Side-chain substitutions in a minibinder against a phosphoribosyltransferase

A lone tyrosine provides the only aromatic ring at the site examined on this phosphoribosyltransferase. It sits in a helix, and the surrounding helical and loop surface carries lysines, arginines, a leucine and several small or polar residues. An 87-residue minibinder was varied against this site, with each trial made on the best design so far, called the working design. All structures and binding outcomes described here were predicted by computation, and none was measured.

Target sequence: MKIRNYSWNDFDAAVMASQRPEGKSLYGLPRGGLIFAVALSHKYNLPLIDYPDSHTILIDDIADKGKNIYKARQQFGLLTAVVLVKRHSCRASNILFIEEVKTEDWIVFPWENKEKAQEDYRQYISRK

Starting binder sequence: SEKLEEILRNAERVMARALERLREAPPEDHVAIARRGIDELQVYRDAVYLIEDDGEGVDLAEVEYVLEQIQSRIERLQRLLEEAERQ

Structure prediction before any mutation:
Amino acid sequence: MKIRNYSWNDFDAAVMASQRPEGKSLYGLPRGGLIFAVALSHKYNLPLIDYPDSHTILIDDIADKGKNIYKARQQFGLLTAVVLVKRHSCRASNILFIEEVKTEDWIVFPWENKEKAQEDYRQYISRK
Amino acid sequence: SEKLEEILRNAERVMARALERLREAPPEDHVAIARRGIDELQVYRDAVYLIEDDGEGVDLAEVEYVLEQIQSRIERLQRLLEEAERQ
């Protein structure tokens, strides 16, 4: 397992590769999902909202096990989620993705604080 | 486990409510009722997956049993959904 730095260029390519979400509005899961949601909102002229309905698409950066998506679905129902990265091992229902990965590499997104991300990685490794 | 037992009870309530609504509602509402029931059961199945993924102190036989119960109910509602779509 290694650190993978997901660059702003990777992010731009992902937004370019995206398809229009099949819904009427977007809800970005804080915090990383907000950045992808803003990009999709501009590209497809879809409103960002802070209270989802049945036509809202959930947006996140990564679906590792889908915990954040599950939390949102407890409140708002089984909404489609769109993520930049989905792990193959994630079994959560109804997730669309730009990229599916089989690796366990620690993904650091370009908007994250690099020092904190490094500390979080060290903490994760030390548990094993 | 207390969490798995609660999830199963909630899944059973969802299934019972869906079946009651299907008995009471006119046929044109059956697709929506079945689909809603499937969606709600999928949320509970996702919860069981998250418990299994945590790994610590998890009784895998109990997880498998609960997953089988939820999946069986999803499959039953899927068959009812397909029947309703043919009407």

The starting binder met the target through helix 2. Binder D39, V43, A47 and L50 lay along a surface formed by target L78, Y70, K67 and K65. Binder D46 made a salt bridge to target R73 and hydrogen bonds to S93. Further along, binder Y49, E52 and D53 gathered around target R91, and binder D54 paired with target K67.

The first trial made E75A in helix 3, where the glutamate had no lasting contact with the target. The modelled interface was essentially unchanged, and the substitution was not kept. The alanine was also out of contact, which probably explains the indifference.

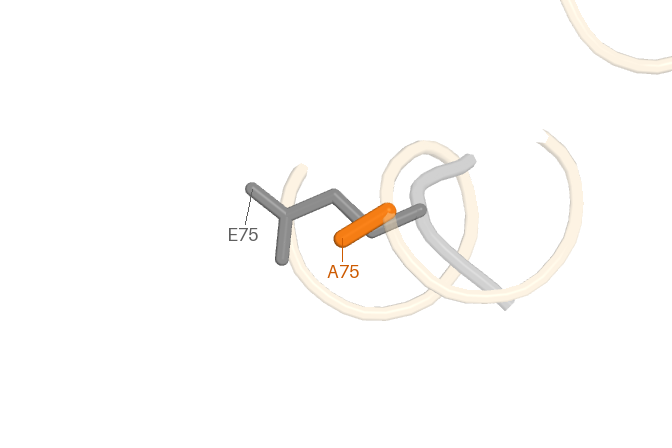
Binder substitution E75A is shown with the old side chain in gray and the new one in orange; target residues, blue in close-ups, are too distant to appear here. The close-ups each come from a single predicted structure, whose polar contacts are dashed; only those that persist from model to model count as bonds in the text.

Trial 2 combined R36Y in helix 2 with E82A in helix 3, replacing residues that did not engage the target consistently. The pair was favored by the calculation and entered the working design. Y36 now rested against target L78, while A82 made no contact. An aromatic ring covering the leucine is a plausible source of the gain, although neither substitution was tested alone.

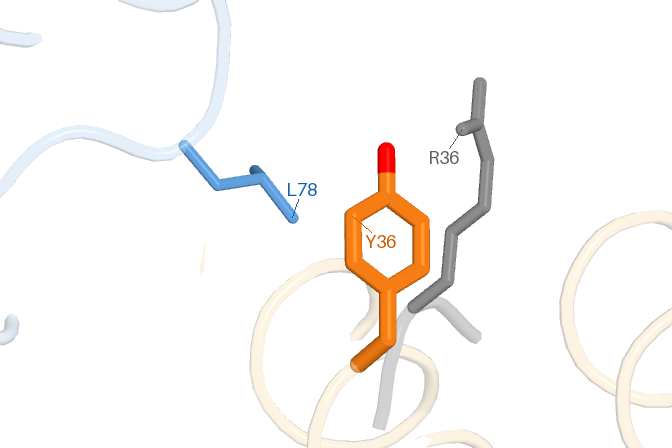
Binder substitution R36Y is shown with target L78.

In trial 3, E52D shortened the binder glutamate that formed a salt bridge with target R91. The variant was a far poorer predicted binder and was discarded. It could not be placed reliably on the target. Aspartate keeps the charge but holds it closer to the backbone, perhaps in an unsuitable position, though this alone may not account for so large an effect.

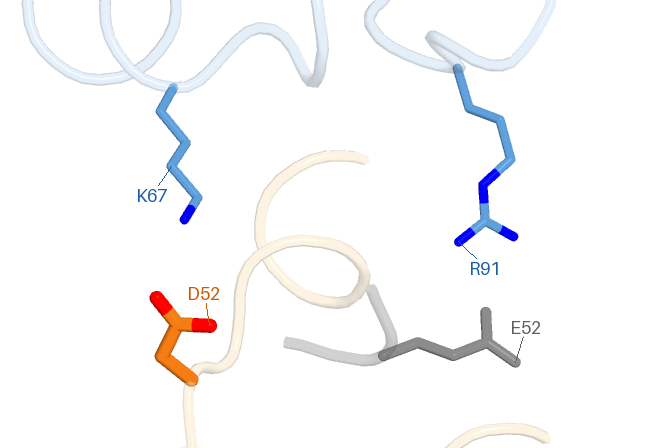
Binder substitution E52D is shown with target K67 and R91, with the variant laid onto the earlier design's pose.

Trial 4 introduced D39I at a helix 2 aspartate that only grazed target L78. The modelled interface deteriorated, so the aspartate stayed. The isoleucine did pack against L78, normally a suitable hydrophobic pairing, and the contacts therefore do not explain the loss.

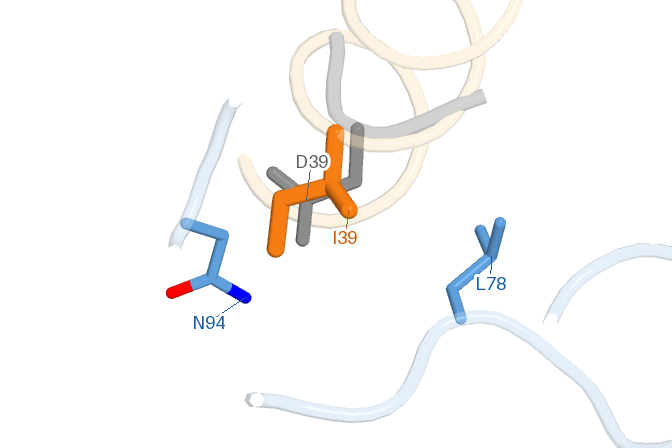
Binder substitution D39I is shown with target L78 and N94.

Trial 5 paired E40I with D46E. Binder E40 had leaned on target L78, while D46 had bridged to R73, packed against A92 and S93, and hydrogen-bonded to both the backbone and side chain of S93. The calculation strongly disfavored the pair, which was dropped. No dependable binding arrangement emerged. A longer acid at position 46 may have been unable to fit that closely spaced polar network, but E40I could also have contributed.

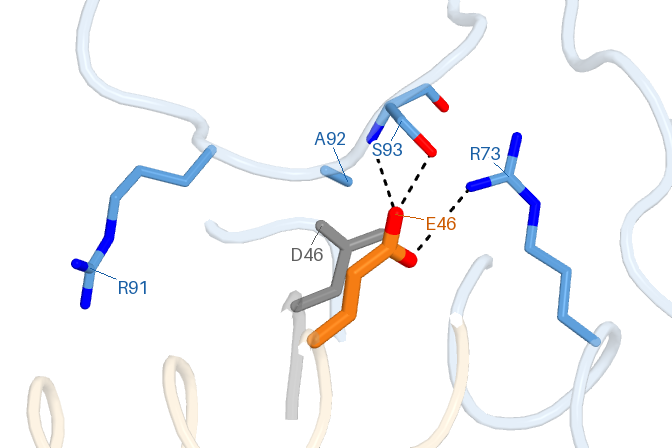
Binder substitution D46E is shown with target R73, R91, A92 and S93.

Trial 6 made D39K, at the aspartate that brushed target L78, together with Q78E, at a binder glutamine in helix 3 with no regular target partner. These substitutions were expected to enhance affinity, and both were carried forward. K39 packed against target L78, presumably through its methylene groups, while binder E78 remained out of contact. Isoleucine at position 39 had also reached the leucine without benefit, so packing alone seems an insufficient explanation, and the gain cannot be assigned to either change.

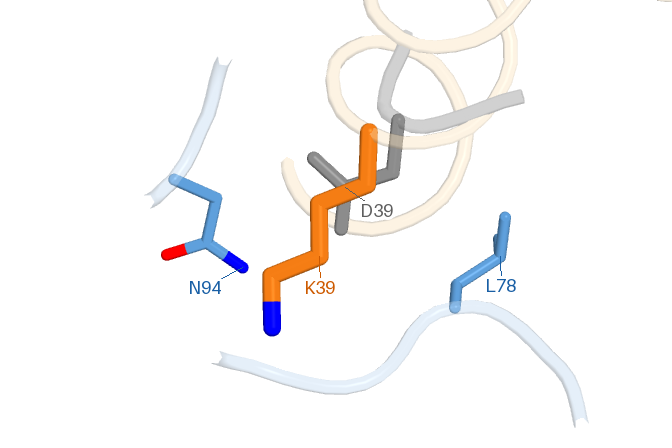
Binder substitution D39K is shown with target L78 and N94.

In trial 7, K39R replaced the lysine lying against target L78, and E52K reversed the charge of the glutamate paired with target R91. Predicted binding became much poorer, and neither change was retained. The binder had no well-defined placement. Repulsion between K52 and target R91 is a likely cause, with the role of R39 unresolved.

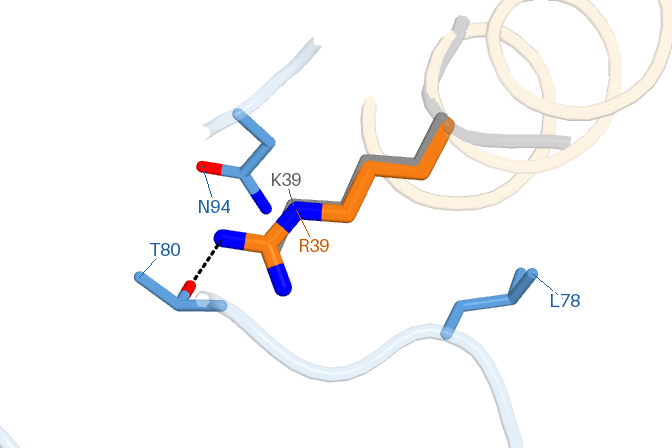
Binder substitution K39R is shown with target L78, T80 and N94.

Trial 8 tested E40D alone, shortening the glutamate that lay against target L78. The modelled interface deteriorated sharply, and E40 was kept. D40 made no persistent contact, and binder Y36 also lost its hold on L78. The extra methylene of glutamate apparently supplied packing and may have helped to seat the tyrosine one helical turn away.

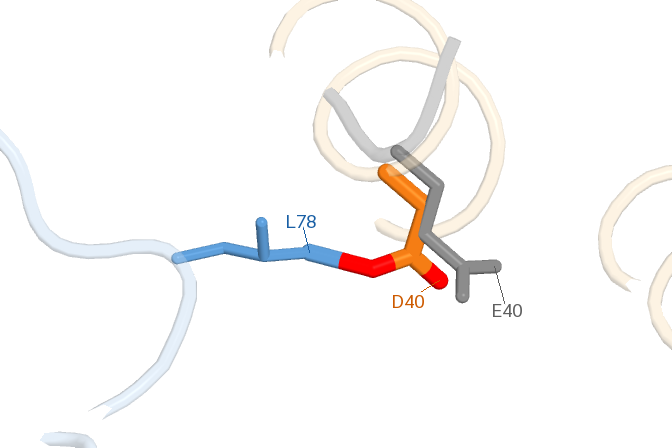
Binder substitution E40D is shown with target L78.

Trial 9 made V43F in the middle of the binding face, where the valine touched target Y70 and L78. The variant was a far better predicted binder and became the working design. F43 preserved those contacts and extended to target R73 and Q74, while binder Q42 gained a hydrogen bond to target N94. The broad ring probably filled space that valine had left open, lying against the tyrosine, the leucine and the aliphatic portions of the polar side chains.

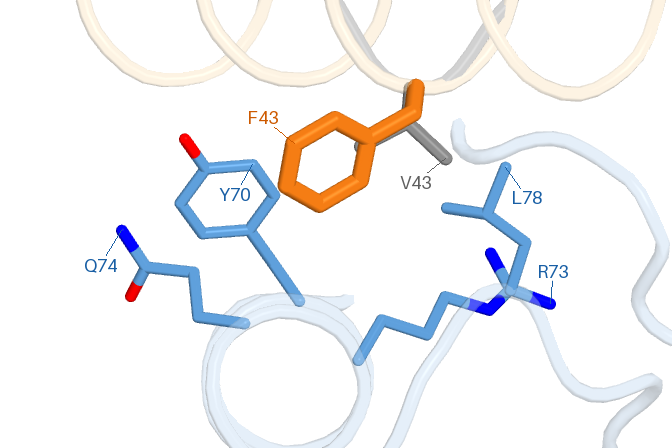
Binder substitution V43F is shown with target Y70, R73, Q74 and L78.

Trial 10 combined E40L, at the glutamate beside target L78, with F43T, at the ring spanning target Y70, R73, Q74 and L78. The combination was expected to reduce affinity greatly and was set aside. L40 still met L78, but T43 reached only Y70 and L78, as valine had. A small, partly polar residue at position 43 probably gave up the ring's packing, although a cost from L40 cannot be excluded.

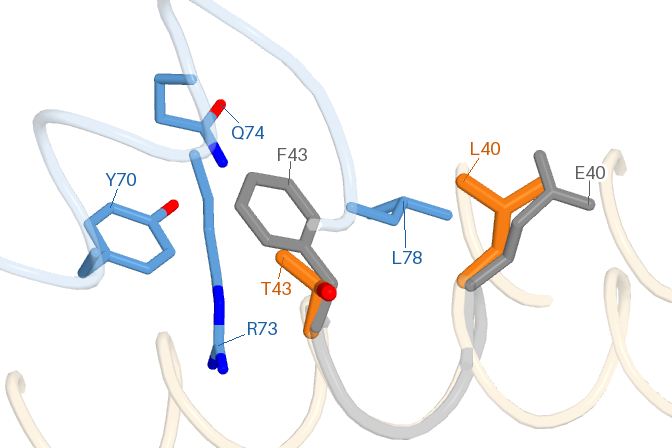
Binder substitutions F43T and E40L are shown with target Y70, R73, Q74 and L78.

In trial 11, Y36M and A47L altered binder residues that rested on target L78 and Y70, respectively. The calculation disfavored this variant, leaving the working design as it was. M36 did not maintain contact with the target, and L47 touched only Y70, as the alanine had. Lost cover of L78, crowding near Y70, or both could have been responsible.

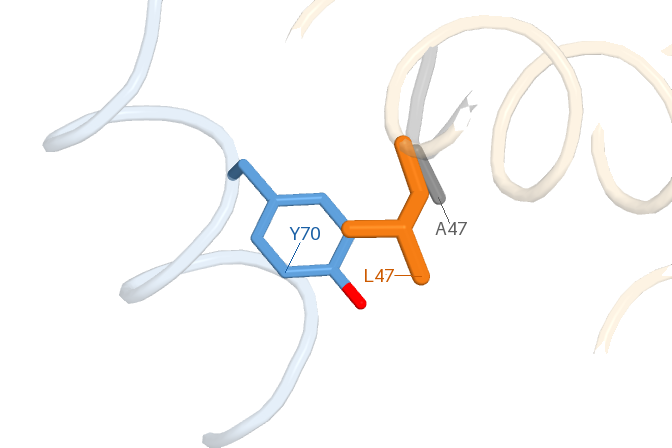
Binder substitution A47L is shown with target Y70.

Trial 12 made the single substitution F43L at the ring contacting target Y70, R73, Q74 and L78. The result was a poorer predicted binder, so phenylalanine remained. L43 kept Y70, R73 and L78 but no longer reached Q74. This suggests that the size and flat shape of the ring mattered in addition to its hydrophobicity.

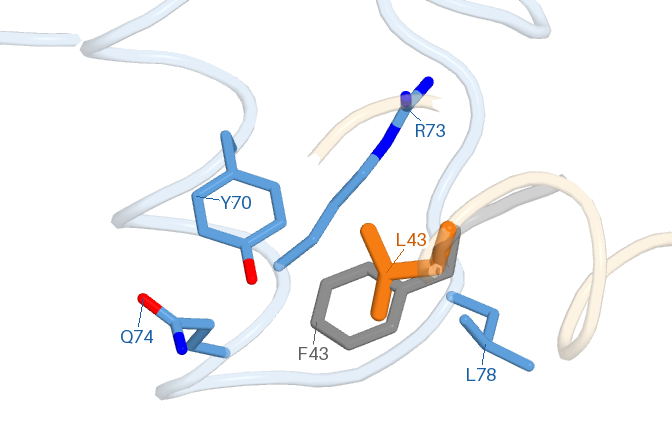
Binder substitution F43L is shown with target Y70, R73, Q74 and L78.

Trial 13 changed the same ring by F43I and added L50H, at a leucine nestled against target K65, K67 and Y70. A large reduction in affinity was predicted, and both changes were rejected. The calculation found no trustworthy position for the binder. Both original residues had flanked Y70, so a smaller side chain on one side and a more polar one on the other may have undermined the hydrophobic center of the interface.

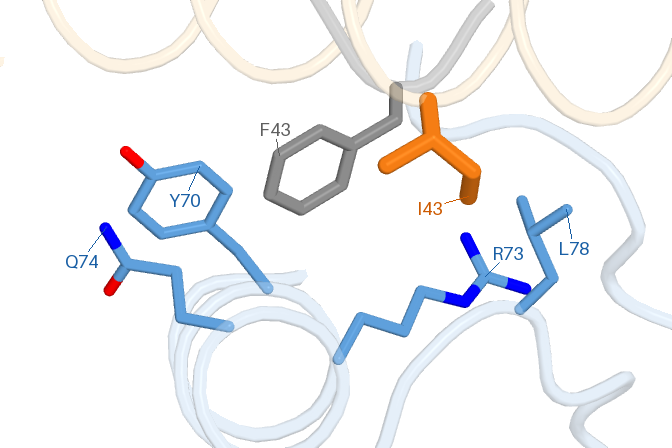
Binder substitution F43I is shown with target Y70, R73, Q74 and L78.

In trial 14, D53I replaced an aspartate that touched target K65 and formed a salt bridge with R91. The modelled interface deteriorated markedly, and the substitution was not adopted. I53 packed against target K65, K67 and Y70 as the binder shifted. Binder D46 and Y49 gained contact with Y70, and the F43 backbone hydrogen-bonded to target Q74, but Y36 and E40 left target L78 and Q42 stopped packing against S93. The salt bridge had probably helped to hold the helix in register, a role the new contacts did not fill.

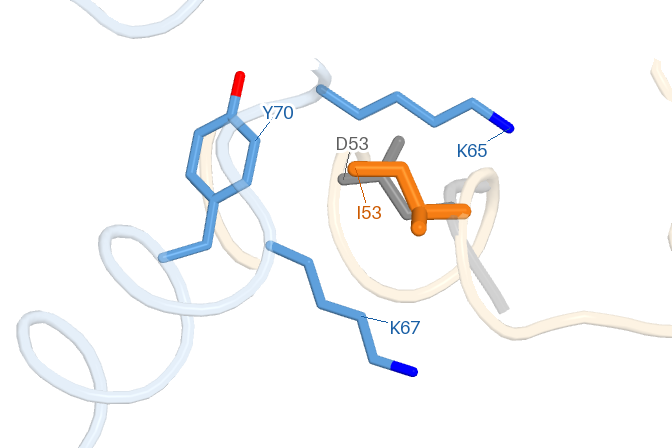
Binder substitution D53I is shown with target K65, K67 and Y70, with the old binder laid onto the new pose.

Trial 15 joined D53I to Y49F. Both original residues had engaged target R91, the aspartate by its salt bridge and the tyrosine by packing and a backbone hydrogen bond. The pair was heavily disfavored by the calculation and was discarded. The binder again shifted, with I53 against target K65, K67 and Y70, and F49 against Y70 and R91 without the hydrogen bond. Binder L50 reached target K71, but F43 lost Y70, and Y36 and E40 lost L78. The resemblance to the preceding trial suggests that D53I was sufficient to displace the helix.

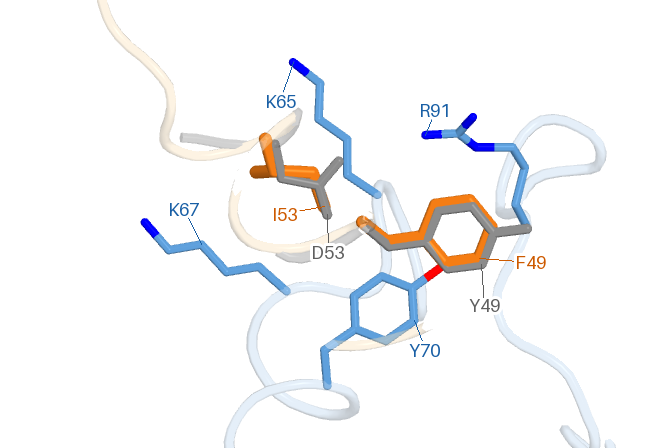
Binder substitutions D53I and Y49F are shown with target K65, K67, Y70 and R91, with the old binder laid onto the new pose.

Trial 16 made Q42N and E52A. Binder Q42 had touched target S93 and hydrogen-bonded to N94, and E52 had paired with R91. The changes were expected to reduce affinity and were not kept. N42 retained S93 but lost the bond to N94, A52 scarcely reached R91, and binder Y49 lost its backbone bond to R91. Binder K39 regained a contact with target L78 that had lapsed in the working design. The missing polar interactions probably caused the decline, though the substitutions were not separated. The contacts leave unexplained why this variant fared less badly than E52D.

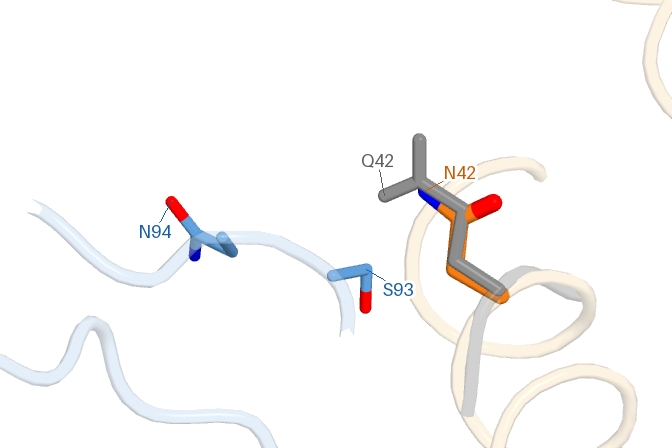
Binder substitution Q42N is shown with target S93 and N94.

Trial 17 introduced F43W and Y49W, enlarging the ring set among target Y70, R73, Q74 and L78 and the ring beside R91. This was a much poorer predicted binder, and the working design stood. W43 touched the same residues as phenylalanine, W49 lay against R91 without the backbone hydrogen bond, and binder K39 again met target L78. The lost bond or an awkward fit of either bulky indole may have been the cause.

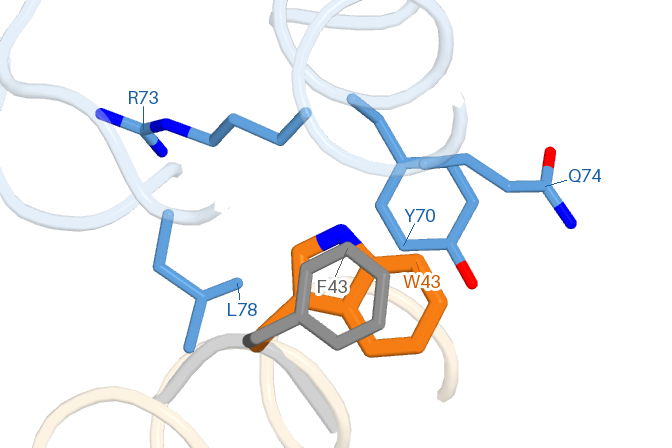
Binder substitution F43W is shown with target Y70, R73, Q74 and L78.

The best design overall was the one from trial 9, carrying R36Y, D39K, V43F, Q78E and E82A. It was a far better predicted binder than the starting design, and its interface was modelled with confidence.

Final binder sequence: SEKLEEILRNAERVMARALERLREAPPEDHVAIARYGIKELQFYRDAVYLIEDDGEGVDLAEVEYVLEQIQSRIERLERLLAEAERQ

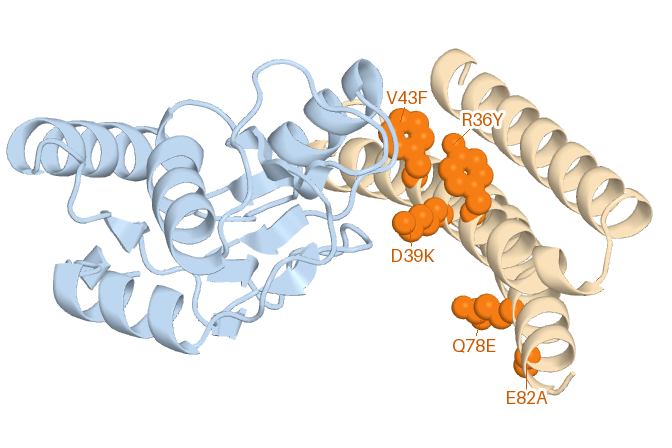
The whole final complex is shown with the target in pale blue, the binder in pale orange, and side chains that differ from the start as orange spheres.

The predictions favored a single binding helix with a hydrophobic center and precisely placed acids. At the center, binder position 43 did best as phenylalanine, packed against target Y70, R73, Q74 and L78, with binder A47 and L50 also covering Y70. Valine and leucine were poorer at position 43, as were threonine, isoleucine and tryptophan, each tested only alongside another change. At one end, binder Y36 and E40 covered target L78. Nearby at position 39, lysine was part of a favored pair, whereas isoleucine was disfavored.

On the polar side, the favored design used binder Q42 to reach target N94, D46 to engage R73 and S93, and Y49, E52 and D53 to surround R91. The calculations argued against shortening the glutamates at positions 40 and 52, even with charge preserved, and against trading the salt bridge at position 53 for hydrophobic packing. Less directly, paired substitutions cautioned against lengthening D46, shortening Q42, making position 50 polar, or placing a positive charge opposite target R91.